Nanobody variants against a ureidoglycine aminohydrolase cupin domain

This site posed a mixed chemical problem: aromatic rings and prolines to be covered, interspersed with lysines and backbone groups that need polar partners once water is displaced. It spans loops and strands of the target, an (S)-ureidoglycine aminohydrolase cupin domain-containing protein from Gammaproteobacteria. All structures and binding effects described here are model predictions, and experiments might show otherwise.

Target sequence: MKLVETQDVNAYEPPAHFGVSCVKIQGEETGLTKFWQGLSTFEADGGADWQYGAGTFGAETEKTYFVVEGEITVENEAGEQFVAGPQASISMLPNEKRKMWVSGGSKAVVLVTITAPNA

Starting nanobody, the first lead: EVQLVESGGRLVRTGGSLRLSCAASGSTWFIAASGWFRQAPGKEREVVALIDLIEAHTWHADFVKGRFTISRDNAKNTVYLQMNSLKPEDTAVYYCAAQLASGKDFYWGQGTQVTVSS

Co-folded model of the target and the binder:
Amino acid sequence: MKLVETQDVNAYEPPAHFGVSCVKIQGEETGLTKFWQGLSTFEADGGADWQYGAGTFGAETEKTYFVVEGEITVENEAGEQFVAGPQASISMLPNEKRKMWVSGGSKAVVLVTITAPNA
Amino acid sequence: EVQLVESGGRLVRTGGSLRLSCAASGSTWFIAASGWFRQAPGKEREVVALIDLIEAHTWHADFVKGRFTISRDNAKNTVYLQMNSLKPEDTAVYYCAAQLASGKDFYWGQGTQVTVSS
Repeated sequence: MKLVETQDVNAYEPPAHFGVSCVKIQGEETGLTKFWQGLSTFEADGGADWQYGAGTFGAETEKTYFVVEGEITVENEAGEQFVAGPQASISMLPNEKRKMWVSGGSKAVVLVTITAPNA
Repeated sequence: EVQLVESGGRLVRTGGSLRLSCAASGSTWFIAASGWFRQAPGKEREVVALIDLIEAHTWHADFVKGRFTISRDNAKNTVYLQMNSLKPEDTAVYYCAAQLASGKDFYWGQGTQVTVSS
């Protein structure tokens, strides 16, 4: 059992992301083997470009966003858009190419849960 | 376009340590995954370790688990392989590889030779 305070974790900026600071709060470092949890803090103009289409290393992962604060929009490859405010959750399934951006005019905070990618 | 340059391969003794580096240049903002592969004489190329740079997840093959560690400096376009407790069977050419966030393309370095003597 490991407690993590987010202020004690070094932040990083993922590739193809903009206006965001991410902290990995639970994962291999805390003894998890099947999934991870991170907290992403997006500036009002932040977002992520296309991620996890078929053939990518992470394509077989299952991922969710849970919105802690603010509002985001997630778009899939079919052009469908899902708007999520606080306490909303969005699932991203294997091979589901998607992008997202902050859409509420202020910062957004998102809890990310994702399964471990396979080789 | 992405270009990868490996460095750090050399001759080491059994039980020794070595750190490999893979410097990326070009359109590096889009690199979503990176890794190390190796190929010993007469064998197929095999995956050693991978890193998902989006979620910072690492994966290591069972034959190197506990001995090798893949990592990345978040401020740099450089991926590392720390190799500890080296064995003669770790002797191979080690290749860096990268995959873009949106695509199927893999980019490969030219390889760096690691030789572990008894």

Numbering is sequential along each chain, with no antibody scheme. Residues belong to the nanobody unless labelled as the target's.

1. The first mutant combined W29S, H57M and Q99L. W29 in CDR1 lay against target A16 and H17, H57 in CDR2 against target W36 and P117, and Q99 in CDR3 hydrogen-bonded to the backbone of target G55 and F57. The set was predicted to diminish binding sharply. No reliable pose emerged, but serine lacks tryptophan's broad surface and leucine lacks glutamine's polar amide, so either loss could have mattered.

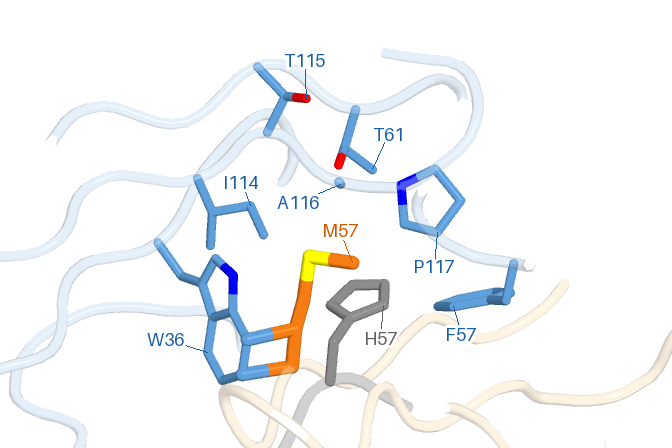
H57M is shown near target W36, I114 and P117, with the old side chain gray, the new one orange and target residues blue. Only one of the repeated predictions is pictured each time, with dashes for its possible hydrogen bonds; the discussion ignores those that don't recur across predictions.

2. L53Y and A56W enlarged two CDR2 residues. L53 had rested on target P15, while A56 touched target Y12 and made a backbone hydrogen bond to target K24. The pair was predicted to destabilize the complex. Its geometry was uncertain, though one or both rings may have been too bulky.

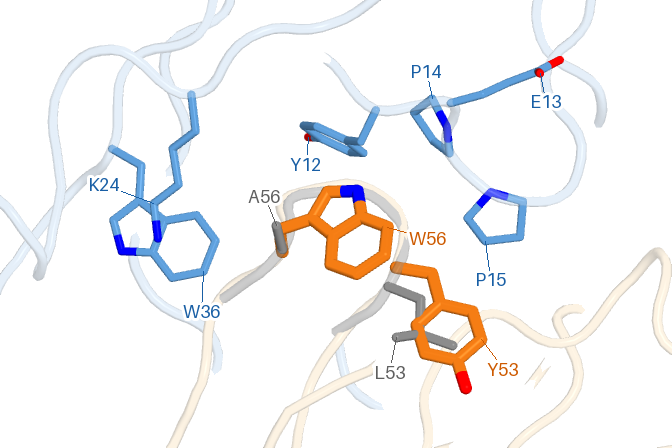
L53Y and A56W are overlaid on the earlier pose beside target Y12, P15 and K24.

3. H57M and Q99L were paired with A101F in CDR3, where alanine had only grazed the target around W50 and Y52. Together they were predicted to diminish binding greatly, leaving no dependable pose. Losing the Q99 hydrogen bonds was again a possible cause.

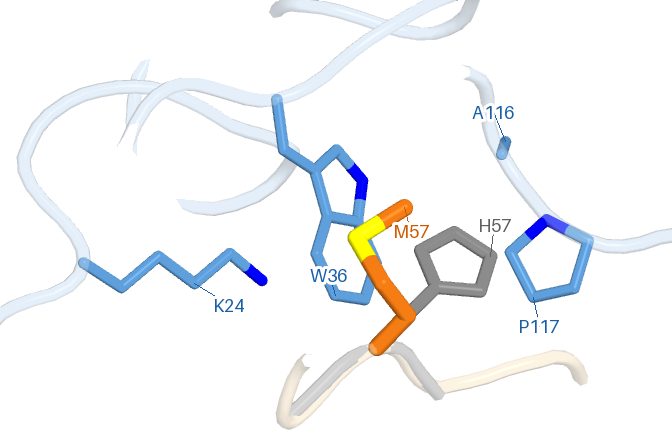
H57M is superimposed on the earlier pose near target W36 and P117.

4. D52F replaced a CDR2 aspartate that hydrogen-bonded to target Y52 and touched target F57, while L53I reshaped the side chain on target P15. Predicted binding was essentially unchanged, and neither substitution was kept. F52 lay against target F57, P117 and N118, and I53 still met target P15, but the salt bridge from E55 to target K63 disappeared. Added nonpolar contact may have offset the polar losses.

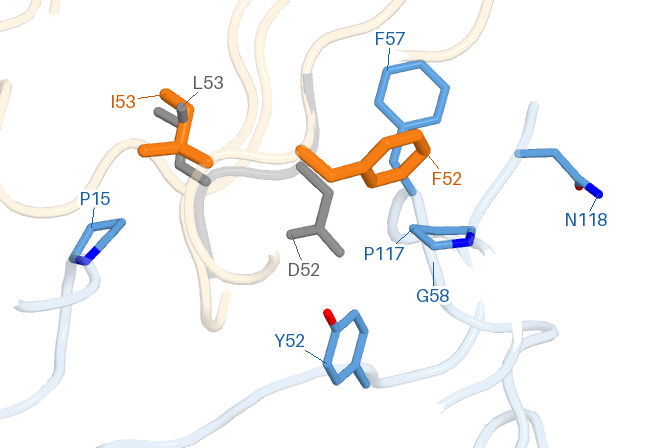
D52F and L53I appear among target P15, Y52, F57 and P117.

5. In CDR3, Q99L removed the amide that bound the target backbone, and S102D charged a position that had brushed target W50 and K97. This mutant was predicted to destabilize the complex severely and could not be placed reliably. Any attraction between aspartate and lysine apparently fell short.

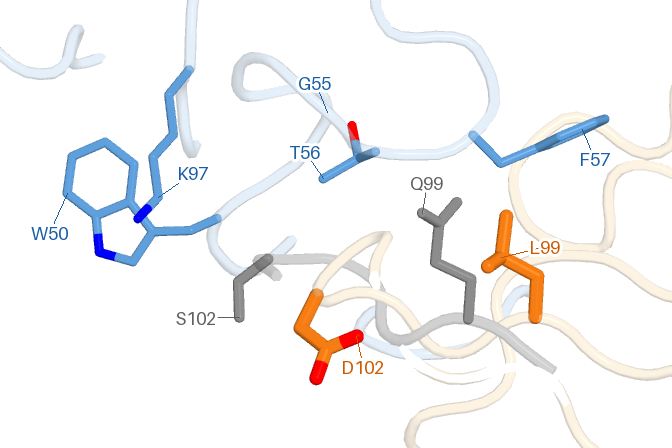
Q99L and S102D are drawn with target W50, G55, F57 and K97.

6. E55Y accompanied Q99L, replacing the CDR2 glutamate that paired with target K63 and leaned on target I114. Binding was predicted to diminish steeply. No trustworthy structure resulted, but removing polar anchors from two loops was a plausible explanation.

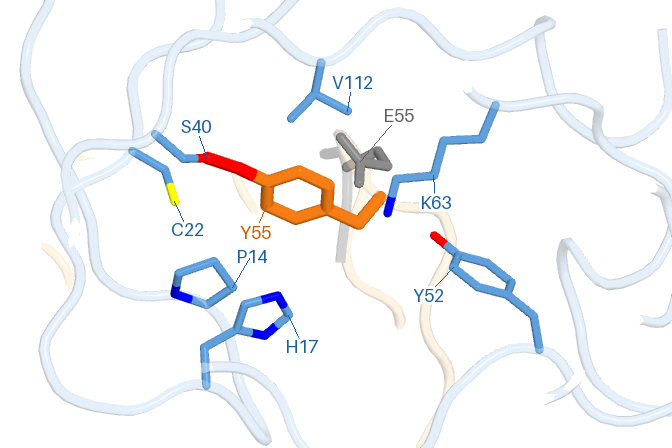
E55Y is shown with target Y52, K63 and V112.

7. E55G and A56E moved the negative charge one step along CDR2, from the partner of target K63 to the residue beside target Y12 and K24. The shift was predicted to destabilize the complex greatly, and the pose was unresolved. Glycine could not keep the salt bridge and may also have loosened the loop.

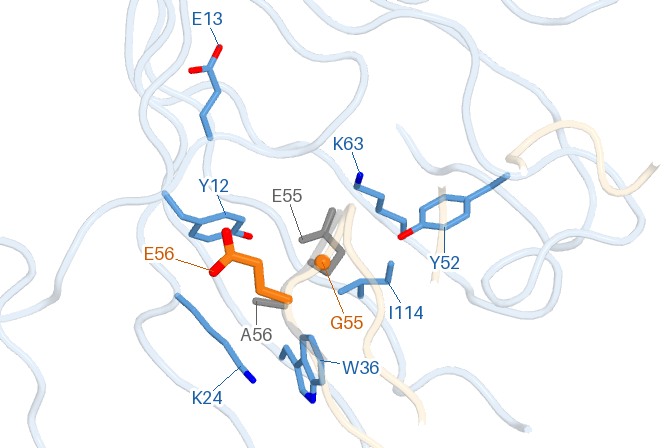
E55G and A56E are laid onto the earlier pose near target Y12, K24 and K63.

8. A56E was next combined with F30S and S102G. F30 in CDR1 had skimmed target A16 and D49, as S102 had target W50 and K97. The trio was predicted to boost binding and became the current lead. E56 kept alanine's contacts and the G102 backbone gained a hydrogen bond to target K97, although T58 lost its bond to target E28. Glycine may have let CDR3 turn toward the lysine, but its contribution was not isolated.

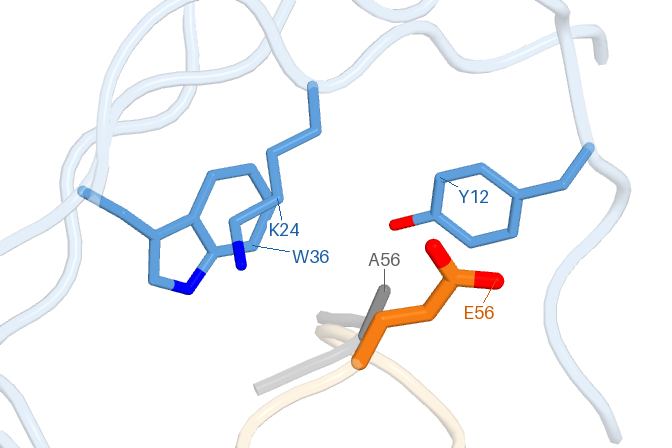
A56E appears beside target Y12, K24 and W36.

9. D52R and I54K put two positive charges into CDR2. D52 had hydrogen-bonded to target Y52, and I54 had nestled among target P15, Q51 and Y52. The substitutions were predicted to diminish binding drastically. No credible pose was obtained, but long cationic side chains probably suited this ring-lined patch poorly.

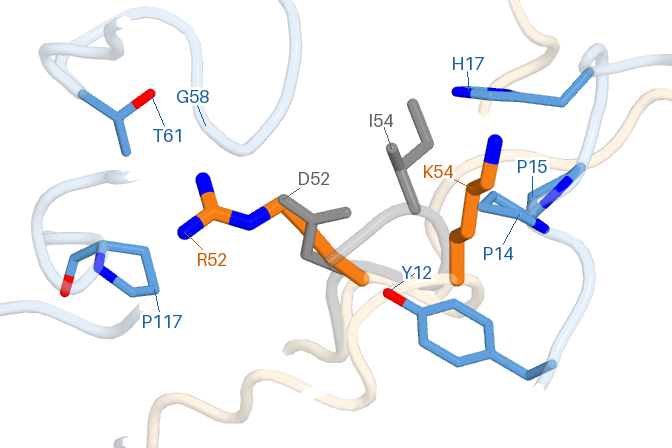
D52R and I54K are overlaid on the earlier pose with target Y12, P15 and P117.

10. H57M and Q99L returned with G103D. In the current lead, H57 hydrogen-bonded to target W36, Q99 held the target backbone, and G103 in CDR3 just reached target T56. The combination was predicted to destabilize the complex. M57 retained packing against target W36, L99 made only glancing contact, and D103 found no steady partner. A33 also left target F57 and D52 lost its hydrogen bond, suggesting that the loosening spread across the interface.

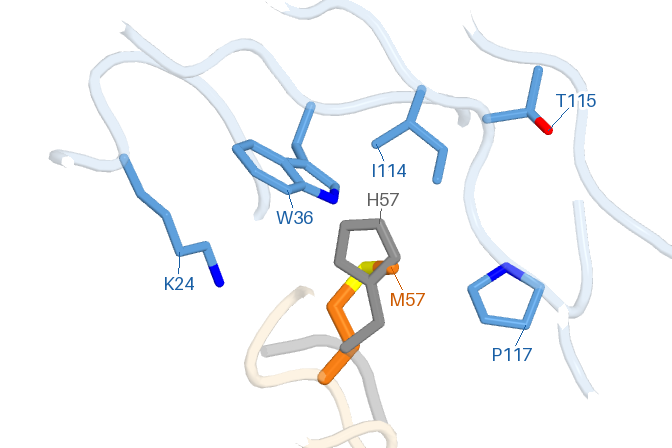
H57M is drawn with target W36, I114 and P117.

11. E56D shortened the side chain on target Y12, A101K enlarged one at the fringe of target A16 and W50, and G102N replaced the glycine bonded to target K97. These changes were predicted to diminish binding heavily. Without a reliable pose, crowding in CDR3 or repulsion between K101 and target K97 remained conjecture.

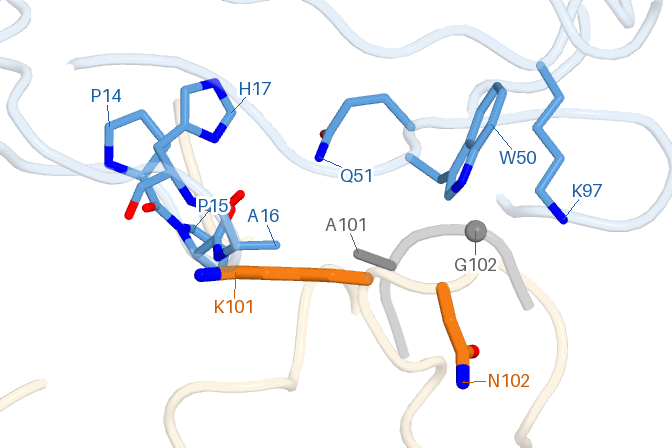
A101K and G102N are superimposed on the earlier pose near target A16, W50 and K97.

12. E56T and G103R altered the glutamate contacting target Y12 and K24 and the glycine grazing target T56. Predicted to stabilize the complex, both passed into the current lead. The nanobody's T56 kept the backbone bond to target K24 but no longer packed against target Y12, and R103 stayed peripheral. The contacts did not explain the gain.

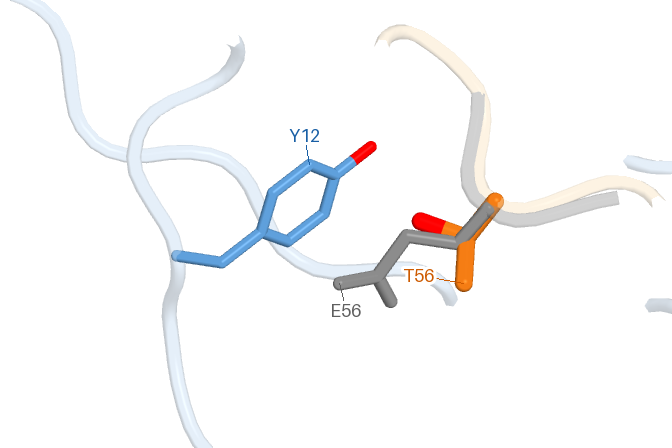
E56T is shown beside target Y12.

13. I31P in CDR1 and R103L in CDR3 changed residues in marginal contact with target P15 and T56, respectively. The mutant was predicted to destabilize the complex strongly. Both new side chains remained marginal, but W29 lost its packing and backbone hydrogen bond with target A16. Proline restricts backbone geometry, so it may have distorted CDR1 enough to displace the nearby tryptophan.

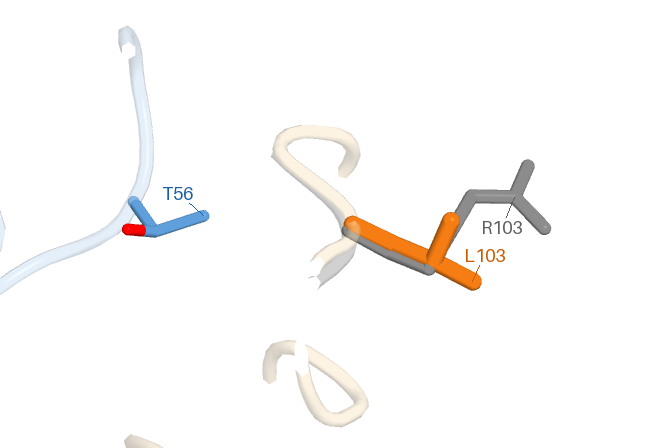
R103L appears next to target T56.

14. H57M came with R103E and F106Y. H57 had lain against target W36, I114 and P117, while in CDR3, R103 brushed target T56 and F106 had no lasting target contact. This set was predicted to boost binding and became the current lead. M57 rested on target I114 and P117, while E103 and Y106 gained no contacts. Flexible methionine plausibly suited that nonpolar surface, and its acceptance here suggested that its earlier companions, especially Q99L, had caused those losses.

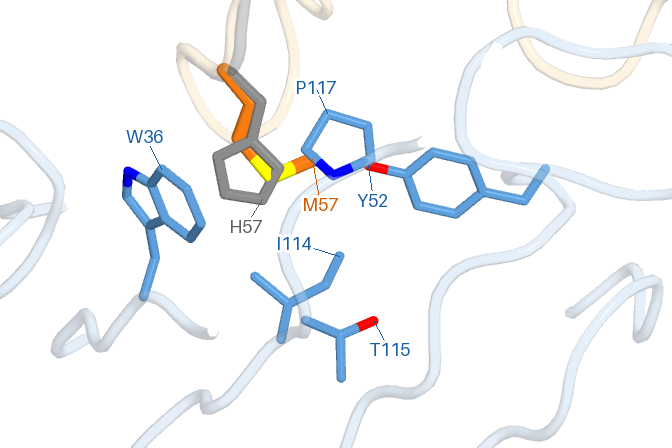
H57M is shown among target W36, Y52, I114 and P117.

15. A32E extended a CDR1 residue that scarcely reached target P15, and T58A trimmed a CDR2 residue loosely adjoining target E28 and P117. Binding was predicted to diminish. E32 packed against target Y52 and hydrogen-bonded to its backbone, while A58 lost contact. Desolvating the carboxylate may have cost more than the bond repaid, or the threonine may have supported CDR2.

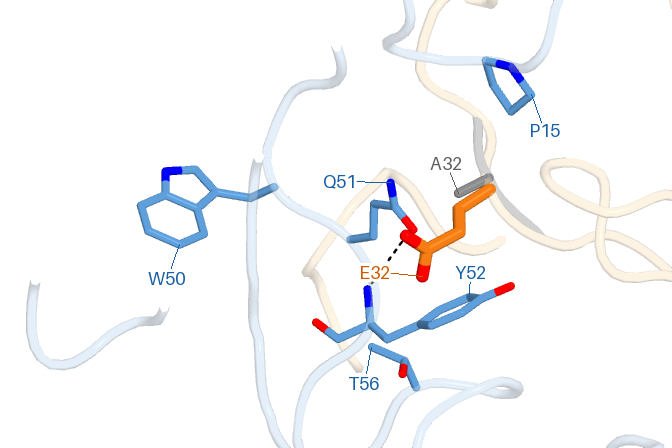
A32E is drawn with target P15, Q51 and Y52.

16. W29S, A33Y and Q99T changed the tryptophan on target A16, the CDR1 alanine against target F57, and the glutamine bonded to target G55 and F57. They were predicted to destabilize the complex greatly. The nanobody shifted, Y33 settled on target G55 and T56, and the hydrogen bonds from positions 29, 52 and 99 vanished. Threonine was probably too short to replace glutamine, and tyrosine may have forced the move.

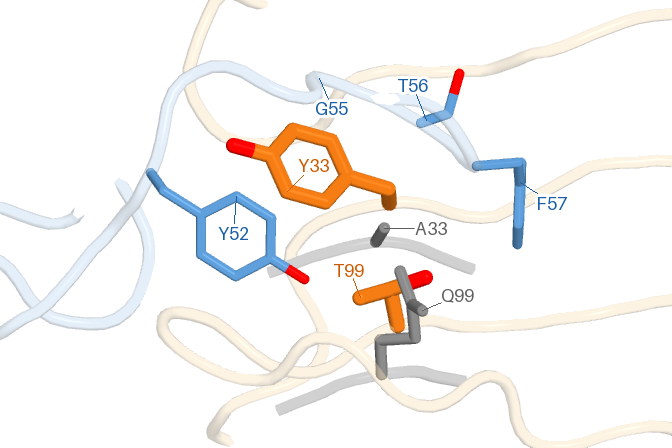
Q99T and A33Y appear with target Y52, G55, T56 and F57.

The best design overall was mutant 14. Its substitutions, F30S, A56T, H57M, S102G, G103E and F106Y, were together predicted to boost binding greatly over the start.

Final sequence: EVQLVESGGRLVRTGGSLRLSCAASGSTWSIAASGWFRQAPGKEREVVALIDLIETMTWHADFVKGRFTISRDNAKNTVYLQMNSLKPEDTAVYYCAAQLAGEKDYYWGQGTQVTVSS

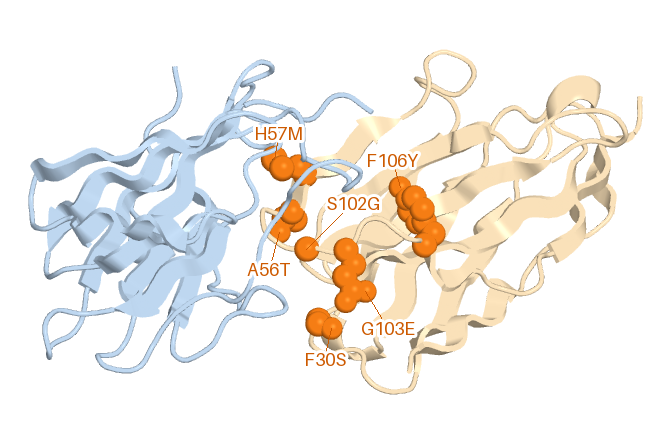
The final complex is shown with the target pale blue, the nanobody pale orange and side chains differing from the start as orange spheres.

The predictions favored polar anchors surrounded by close packing. Glutamine at 99 held the backbone of target G55 and F57, and every mutant lacking it fared worse, although it was never changed alone. Acidic residues at 52 and 55 engaged target Y52 and K63, while the backbones of 29, 54, 56 and 102 bonded to target A16, Y12, K24 and K97, respectively. Around these, the favored side chains were tryptophan at 29, alanine at 33 against target F57, aliphatic residues at 53 and 54 over target P15, threonine at 56, methionine at 57 on target I114 and P117, and glycine at 102. Position 103 tolerated either charge. With the caveat that substitutions came in groups, the predictions argued against removing Q99 or E55, and against proline at 31, large rings at 33, 53 or 56, and positive charges at 52 and 54.